The target is a homeodomain phBC6A51-type domain-containing protein from a Pyrinomonadaceae bacterium: MKPPAEKLSPKQERALVALLDCGEIQAASERAGVSDVTLWRWLQQPDFQARYRAARRQLVETAIAQLQSDCTTAARVLREVAEDREAPASSRVAAARAIIEQSISAVQLTDLQAEVEEIKRLLAEREGIKSATLARA

The starting design is an 88-residue minibinder: GDDDEEAEARAMQEMKEIMRDNGKKFKKHVKKLKDLAEEQKEILKKDDEVEVAKGLLKLNKKIEQAEKDYDEIEADFPRSLAEHAAKQ

This is the structural model for those sequences.
């Protein structure tokens, strides 16, 4: 016997997506092709309710993380350029713009945190590549 | 019996209302996040790098507030459902 339904059925997955879009039972049940009584019964199940709340949280947290990372990283770089009198301002400004422009729309949220971390690593590696080259000599 | 059916119908109607109210707040919040993303794009179009940096710092404060706003929406949602379930 399989354990209790910790996995959502395909119908339950569709209903969960419909709830995310519609925000209420009647419209979501119509879109998902299930009765509102069925959806109401699923919402009384702790596993289904937790999945719905987790999906909502993930959508919001991913969007916020993307927006925060783009703004904070770009603003910090631009501030450092304004304070660094010895470095070519145009190069660092171009890098900051490239970071922001390569950030994909917050609407497509898959793996956005990984992309932000890659940009941060690329900036750090430009500094580290110079240091590593000098150290090897 | 018949009292159980009336209680169940009332519970279903209450849950529909809770979901509709909180879901409306959630949809409005998602739209707010999309509006912030659009504002970010508009700031990036400006020619003056100092104005871009100022705009992004100001936008970051709006993003921080949006995070706090969602915490309240989510906290309200679990309390309402937990209170409803406890009446069972």
């Amino acid at each position: 016997m399989k354990p209790p339904a910790e996995k959502l059925s395909p119908k339950q997955e569709r209903a969960l997506v419909a709830l995310l879009d519609c925000g209420e039972i009647q419209a979501a049940s119509e879109r998902a092709g299930v009765s509102d009584v069925t959806l109401w019964r699923w919402l009384q199940q702790p596993d289904f309710q937790a999945r719905y709340r987790a999906a909502r949280r993930q959508l919001v947290e991913t969007a916020i993380a993307q927006l925060q990372s783009d703004c904070t990283t770009a603003a910090r770089v631009l501030r450092e350029v304004a304070e660094d009198r010895e470095a070519p301002a145009s190069s660092r400004v171009a890098a900051a713009r490239a970071i922001i422009e390569q950030s994909i729309s917050a609407v497509q949220l898959t793996d956005l945190q990984a992309e932000v971390e890659e940009i941060k690593r690329l900036l750090a590696e430009r500094e580290g590549i110079k240091s590593a080259t000098l150290a090897r000599a | 019996g018949d009292d159980d059916e009336e209680a169940e119908a009332r519970a279903m109607q209450e849950m529909k209302e809770i979901m509709r109210d909180n879901g409306k707040k959630f949809k409005k919040h998602v739209k707010k996040l999309k509006d912030l993303a659009e504002e970010q794009k508009e700031i990036l179009k400006k020619d003056d790098e100092v104005e871009v940096a100022k705009g992004l710092l100001k936008l970051n404060k709006k993003i921080e507030q949006a995070e706090k706003d969602y915490d309240e929406i989510e906290a309200d949602f679990p309390r309402s459902l937990a209170e409803h379930a406890a009446k069972q």

The site is mostly helical, and the binder lays two helices across it. Binder helix 1 covers a hydrophobic patch formed by target I25, W40, L43 and Y52, then continues past R56 and V60. Helix 2 runs back from target L78 and A74, past I64, to a basic cluster of R53, R56 and R57. Every structure and binding outcome here comes from prediction, and none has been measured.

Trial 1 makes the substitution F26I in helix 1, and predicted affinity decreases sharply. The phenylalanine lies against target R56 and V60, whereas isoleucine reaches only R56. A short, branched side chain probably cannot cover the surface that a flat ring does, even though both are hydrophobic.

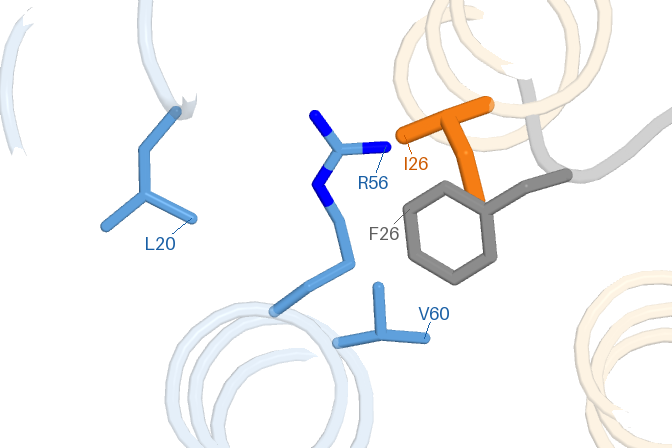
F26I beside target L20, R56 and V60, with the old side chain gray, the new one orange and the target's residues blue. The close-ups each come from a single predicted structure, whose polar contacts are dashed; the text goes by what most predictions agree on, which may be fewer bonds.

In trial 2, Y70Q in helix 2 is expected to hurt. The tyrosine packs against target R57 and V60 and hydrogen bonds to the R57 backbone. Glutamine keeps only the V60 contact, and nearby binder E74 loses its salt bridges to target R53 and R56. New contacts farther along the helix apparently do not compensate.

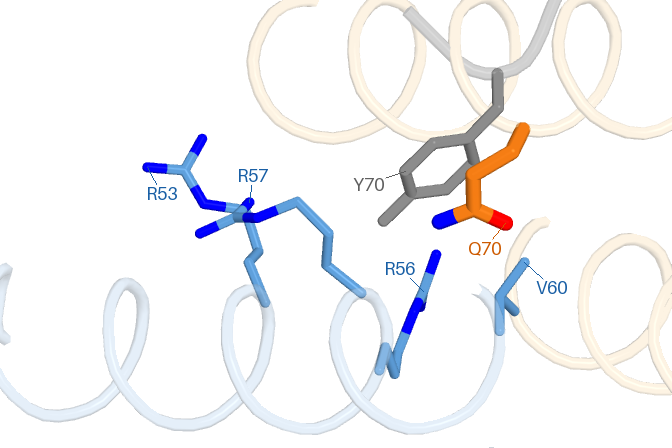
Y70Q with target R53, R56, R57 and V60.

Trial 3 combines N22P and L33Q in helix 1, and computed binding goes far down. Proline gives up the asparagine's hydrogen bond to target R56, while glutamine keeps the leucine's contact with target V60 but loses I64. Proline tends to disrupt helices, and a polar amide is a poor partner for aliphatic side chains, so either substitution could be responsible.

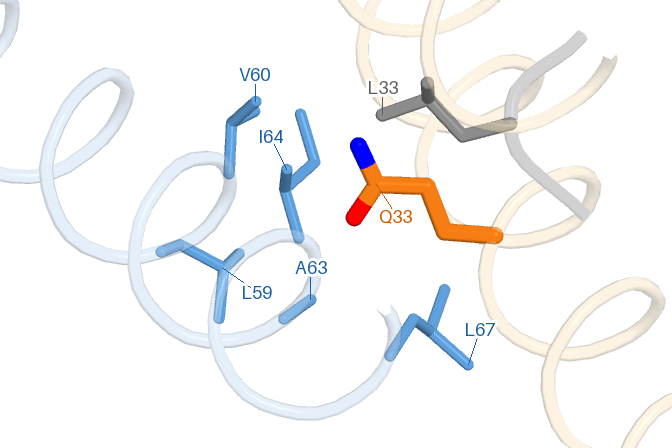
L33Q among target V60, A63, I64 and L67.

With A37V in trial 4, predicted affinity is lower. This helix 1 alanine only grazes target L67, and valine packs against it. The added contact does not explain the result, though valine's weaker preference for helices may contribute.

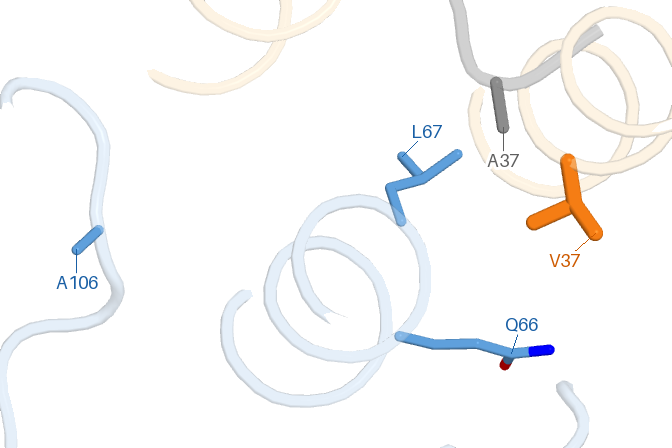
A37V near target Q66, L67 and A106.

Trial 5 tries V30L, also in helix 1, and computed binding is about the same. Valine brushes target L59, and leucine just as lightly brushes V60. Binder Y70 loses its hydrogen bond to the target R57 backbone at no evident cost, which suggests that this bond is dispensable. The starting design remains the running best.

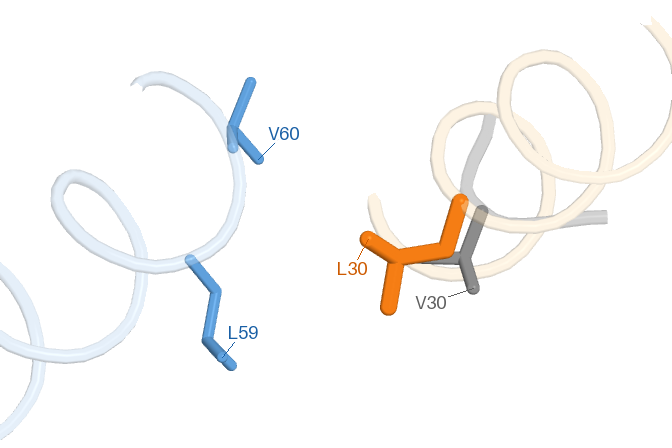
V30L next to target L59 and V60.

Trial 6 pairs K27R with Y70H, and predicted affinity decreases. On helix 1, arginine packs against target C22 and hydrogen bonds to its backbone, where lysine made only glancing contact. On helix 2, histidine keeps target V60 but loses hold of R57. The resemblance to Y70Q points toward position 70, although the pair does not separate the two effects.

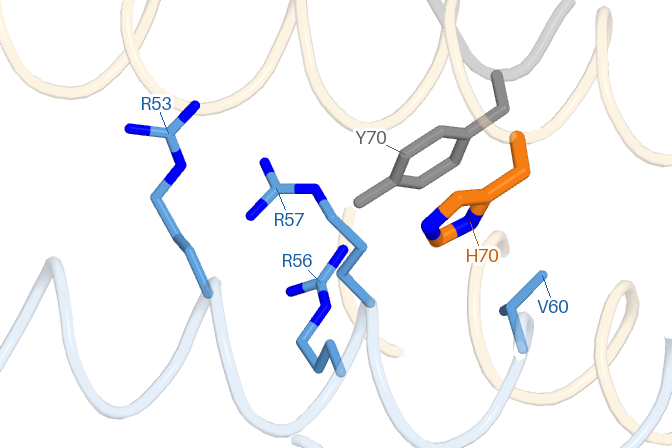
Y70H with target R53, R56, R57 and V60.

Trial 7 introduces N22D and P78E, and predicted affinity increases. At binder position 22, a hydrogen bond to target R56 becomes a salt bridge. At position 78 in helix 2, glutamate keeps the proline's packing against target R53 and adds a salt bridge to it. Elsewhere, binder M15 reaches target L43, and binder Y70 moves its hydrogen bond to target R56.

Both substitutions bring negative charge to the arginine cluster, a plausible source of the gain, and removing a proline may also steady the helix. Neither can be credited alone, and both are carried forward in the new running best.

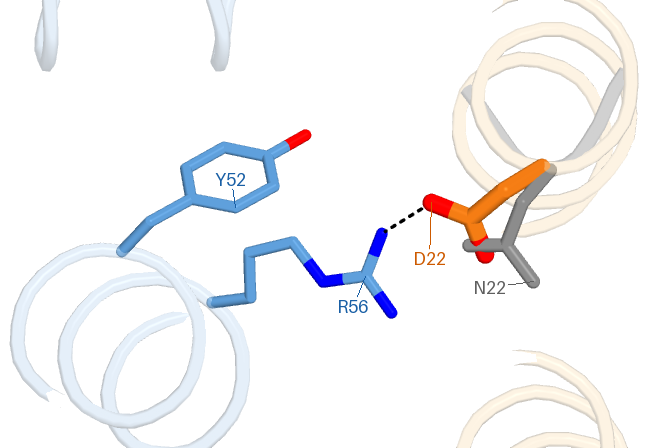
N22D beside target Y52 and R56, with the old binder laid onto the new pose.

In trial 8, E74I sends computed binding steeply down. This helix 2 glutamate forms salt bridges with target R53 and R56, while isoleucine merely skims R57. Binder Y70 also loses its hydrogen bond to target R56, and binder D71 its salt bridge to R57. A hydrophobic residue here seems to unsettle the surrounding polar network.

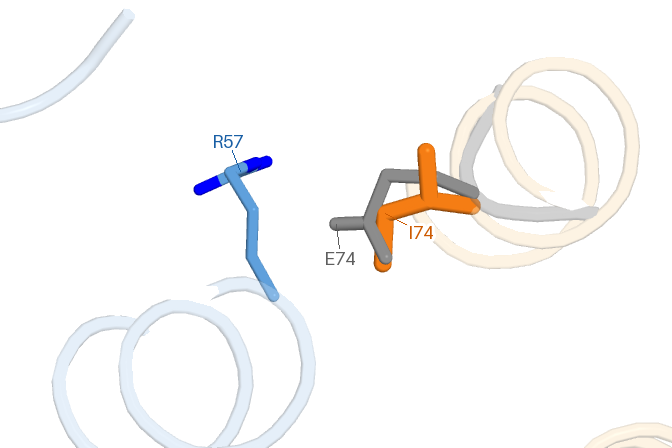
E74I near target R57, with the old binder laid onto the new pose.

Trial 9 makes L56S and L81M in helix 2, leaving predicted affinity essentially unchanged. Serine largely gives up the leucine's packing against target A74, and methionine meets target Q49 as its predecessor did. Binder E74 loses its salt bridges in this model too, a caution that those bridges alone may not explain the previous trial.

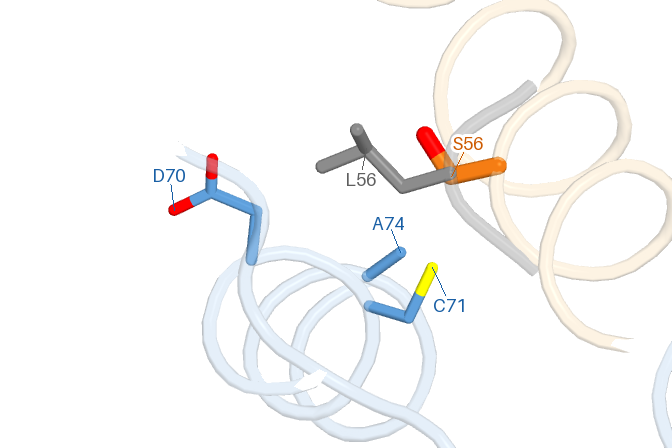
L56S facing target D70, C71 and A74.

F26W, in trial 10, is expected to neither help nor hurt. In the running best, the phenylalanine rests on target L20 and R56. Tryptophan spreads over R56, L59 and V60 and hydrogen bonds to the L20 backbone. Another large aromatic ring appears to serve where isoleucine did not, but its extra contacts bring no clear gain, and F26 stays.

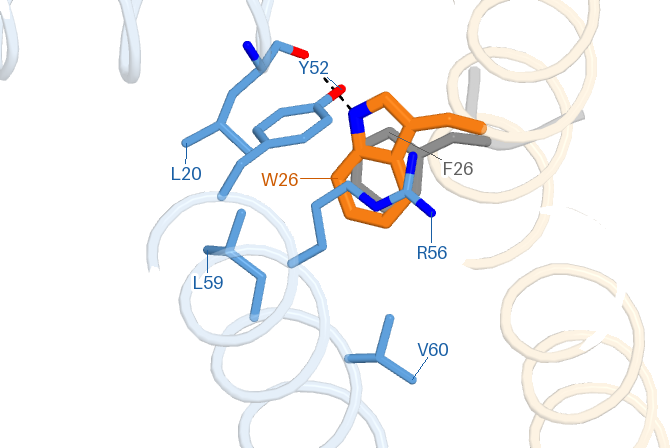
F26W among target L20, Y52, R56, L59 and V60.

Trial 11 combines F26M with E74L, and predicted affinity is lower. Methionine keeps target R56 but loses L20, and leucine trades the glutamate's salt bridges for faint contact with target R56 and R57. The binder also shifts on the target. Losing the ring, the charge or both could account for the decline.

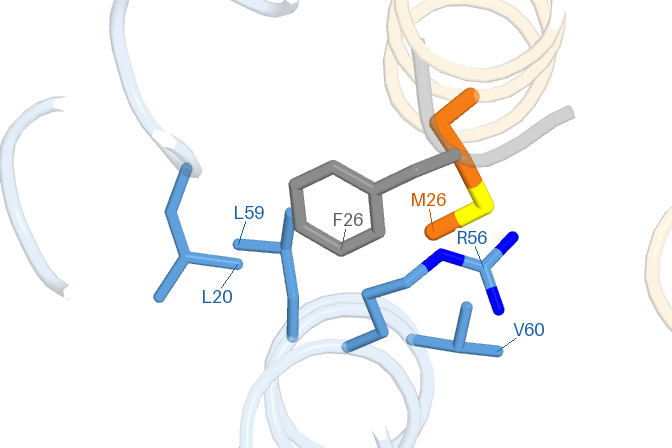
F26M with target L20, R56, L59 and V60.

Trial 12 tests L56Y, and computed binding holds level. Tyrosine keeps the contact with target A74 and adds D70. Since both a small serine and a bulky tyrosine are tolerated, binder position 56 seems to contribute little, and the leucine is retained.

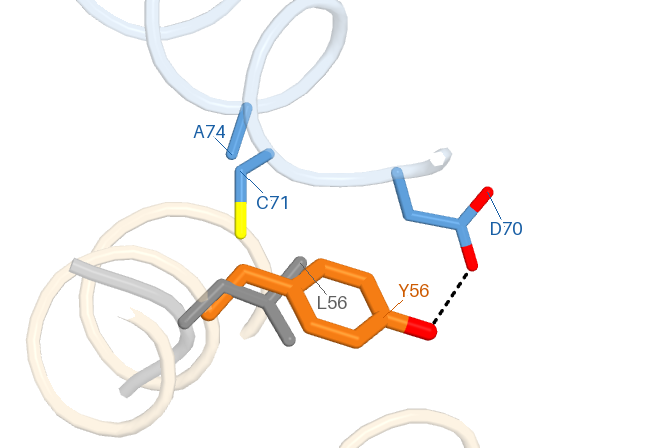
L56Y facing target D70, C71 and A74.

Together, F26P and L56N in trial 13 are expected to hurt badly. The binder cannot be placed on the target with confidence, so there are no reliable new contacts to compare with the old ones at target L20, R56 and A74. Proline is the likelier cause, since it removes the aromatic ring and interrupts backbone hydrogen bonding in the middle of helix 1, but it is not tested alone.

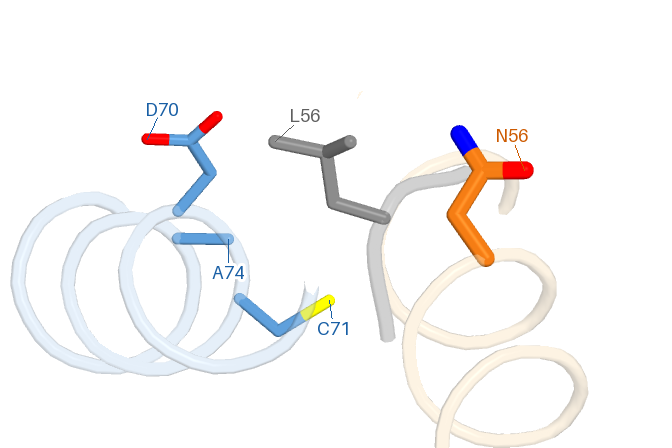
L56N near target D70, C71 and A74, with the variant laid onto the earlier design's pose.

Trial 14 makes M15F in helix 1, and computed binding goes up. Methionine packs against target W40 and L43, and phenylalanine keeps both while also reaching I25. A broad, rigid ring probably fills this hydrophobic patch more completely than a flexible chain, and it has less freedom to lose on binding. M15F joins N22D and P78E in the running best.

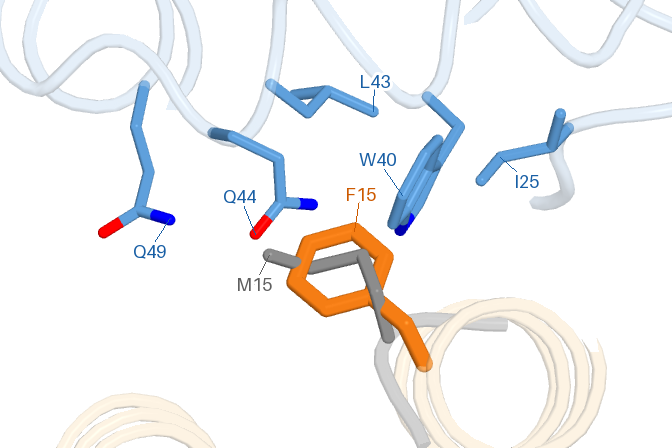
M15F among target I25, W40, L43, Q44 and Q49.

With K27W and E74W in trial 15, predicted affinity is much lower. Tryptophan at binder position 27 covers target L20 through G23 and hydrogen bonds to the C22 backbone, a stretch that lysine hardly touched. At position 74, tryptophan lies against target R53 and R57 but cannot replace the salt bridges. Binder M12 also leaves target D36, V37 and W40. The lost charge and the disturbance to helix 1 may both outweigh the added packing.

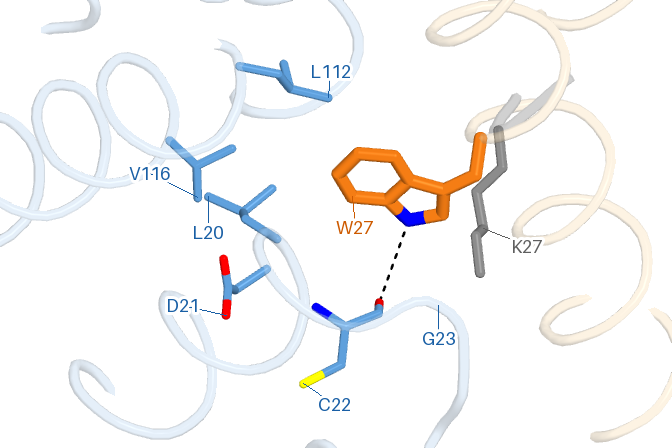
K27W beside target L20, D21, C22 and G23, with the old binder laid onto the new pose.

Trial 16 pairs L56Y with Y70F, and predicted affinity barely moves. The new tyrosine contacts target C71 and L112 in place of A74. Phenylalanine at position 70 cannot make the hydrogen bond to target R56, yet it packs against R56, R57 and V60. Set beside the glutamine and histidine variants, which both lose R57, this suggests that the six-membered ring matters more than the hydroxyl. Neither substitution is kept.

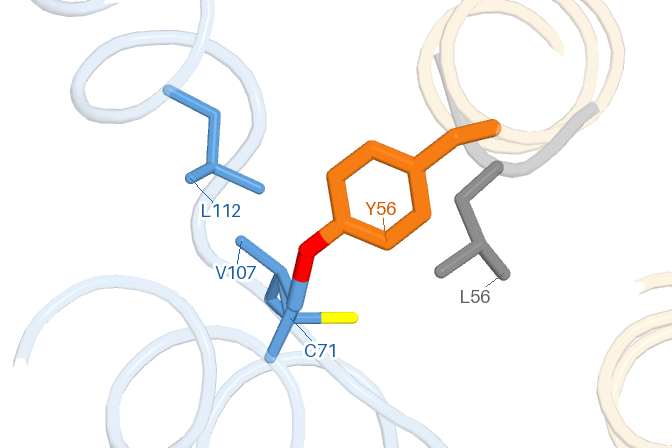
L56Y near target C71, V107 and L112, with the old binder laid onto the new pose.

In trial 17, K46I makes no appreciable difference to computed binding. The position lies in the loop between the binder's helices, where neither lysine nor isoleucine makes lasting contact with the target.

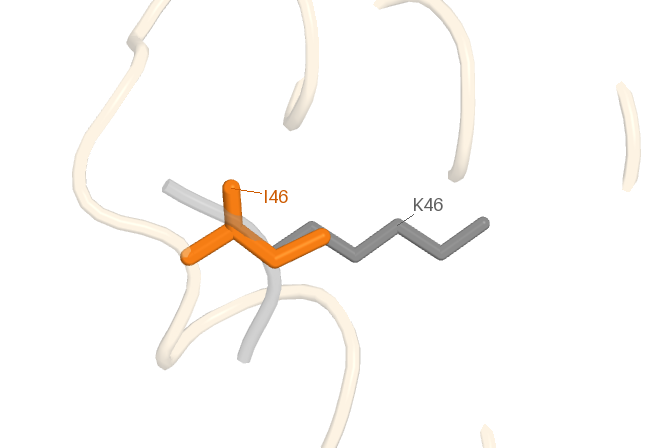
K46I, with no target residue close enough to be drawn.

Trial 18 places G23L in helix 1, and predicted affinity decreases. The binder's glycine scarcely meets the target's own G23, while leucine presses against that residue, L19 and I25. Meanwhile, binder F15 loses target I25, and binder M12 loses D36 and V37. The added bulk probably changes how the helix sits, gaining local contacts at the expense of others.

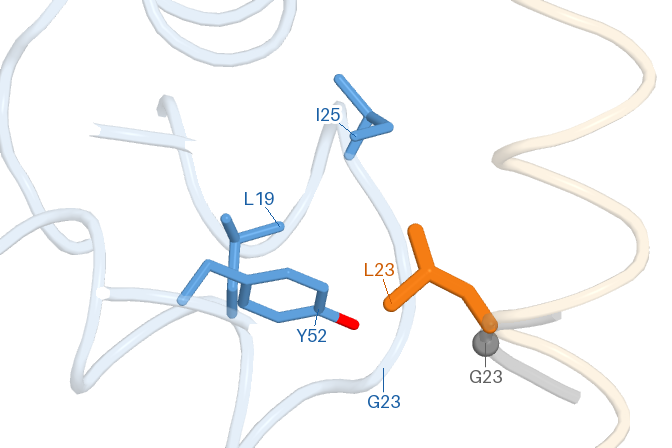
Binder G23L beside target L19, G23, I25 and Y52.

Trial 19 tries E67Q in helix 2, and computed binding stays about where it was. Both side chains pack against target I64. The similarly shaped amide preserves that contact, so the negative charge appears unnecessary here.

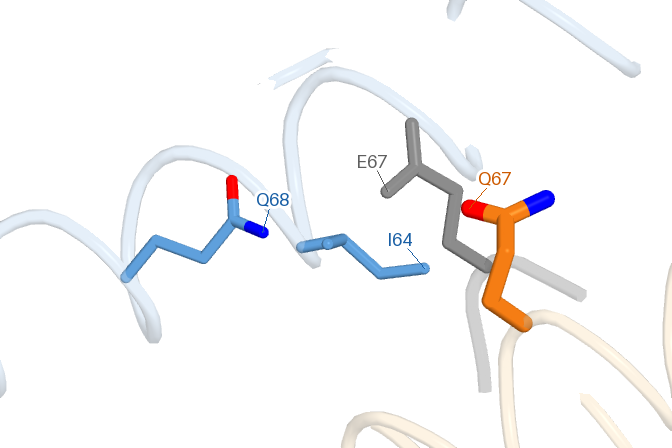
E67Q next to target I64 and Q68.

The best design overall comes from trial 14 and carries M15F, N22D and P78E. Its predicted affinity is higher than that of the starting design, and its interface is modelled with confidence. Its sequence is: GDDDEEAEARAMQEFKEIMRDDGKKFKKHVKKLKDLAEEQKEILKKDDEVEVAKGLLKLNKKIEQAEKDYDEIEADFERSLAEHAAKQ

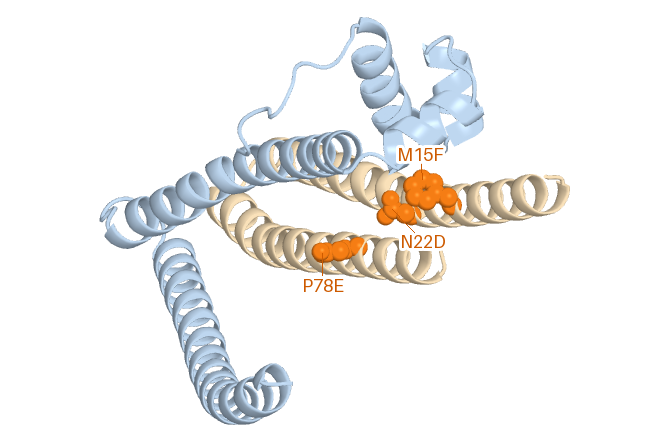
The whole final complex, with the target pale blue, the binder pale orange and the side chains changed by M15F, N22D and P78E as orange spheres.

Against this target, the predictions favor a binder that fills the hydrophobic patch and meets the arginine cluster with acids. Phenylalanine at binder position 15 suits target I25, W40 and L43, with binder M12 and M19 packing on either side. Aspartate at 22 and glutamate at 78, favored as a pair, join glutamate at 74 in facing target R53 and R56. Large aromatic rings cover the surface around target R56, R57 and V60, with phenylalanine or tryptophan at binder position 26 and tyrosine or phenylalanine at 70. Binder positions 30, 46, 56, 67 and 81 accept some variation with no predicted gain.

The predictions disfavor hydrophobic replacements for binder E74, smaller side chains in place of the rings at 26 and 70, and added bulk at 23 or 37. Both variants with proline in helix 1 also fare poorly, though each carries a second substitution. Extra contacts alone do not raise predicted affinity: the gains here come from matching the local chemistry while preserving the packing already in place.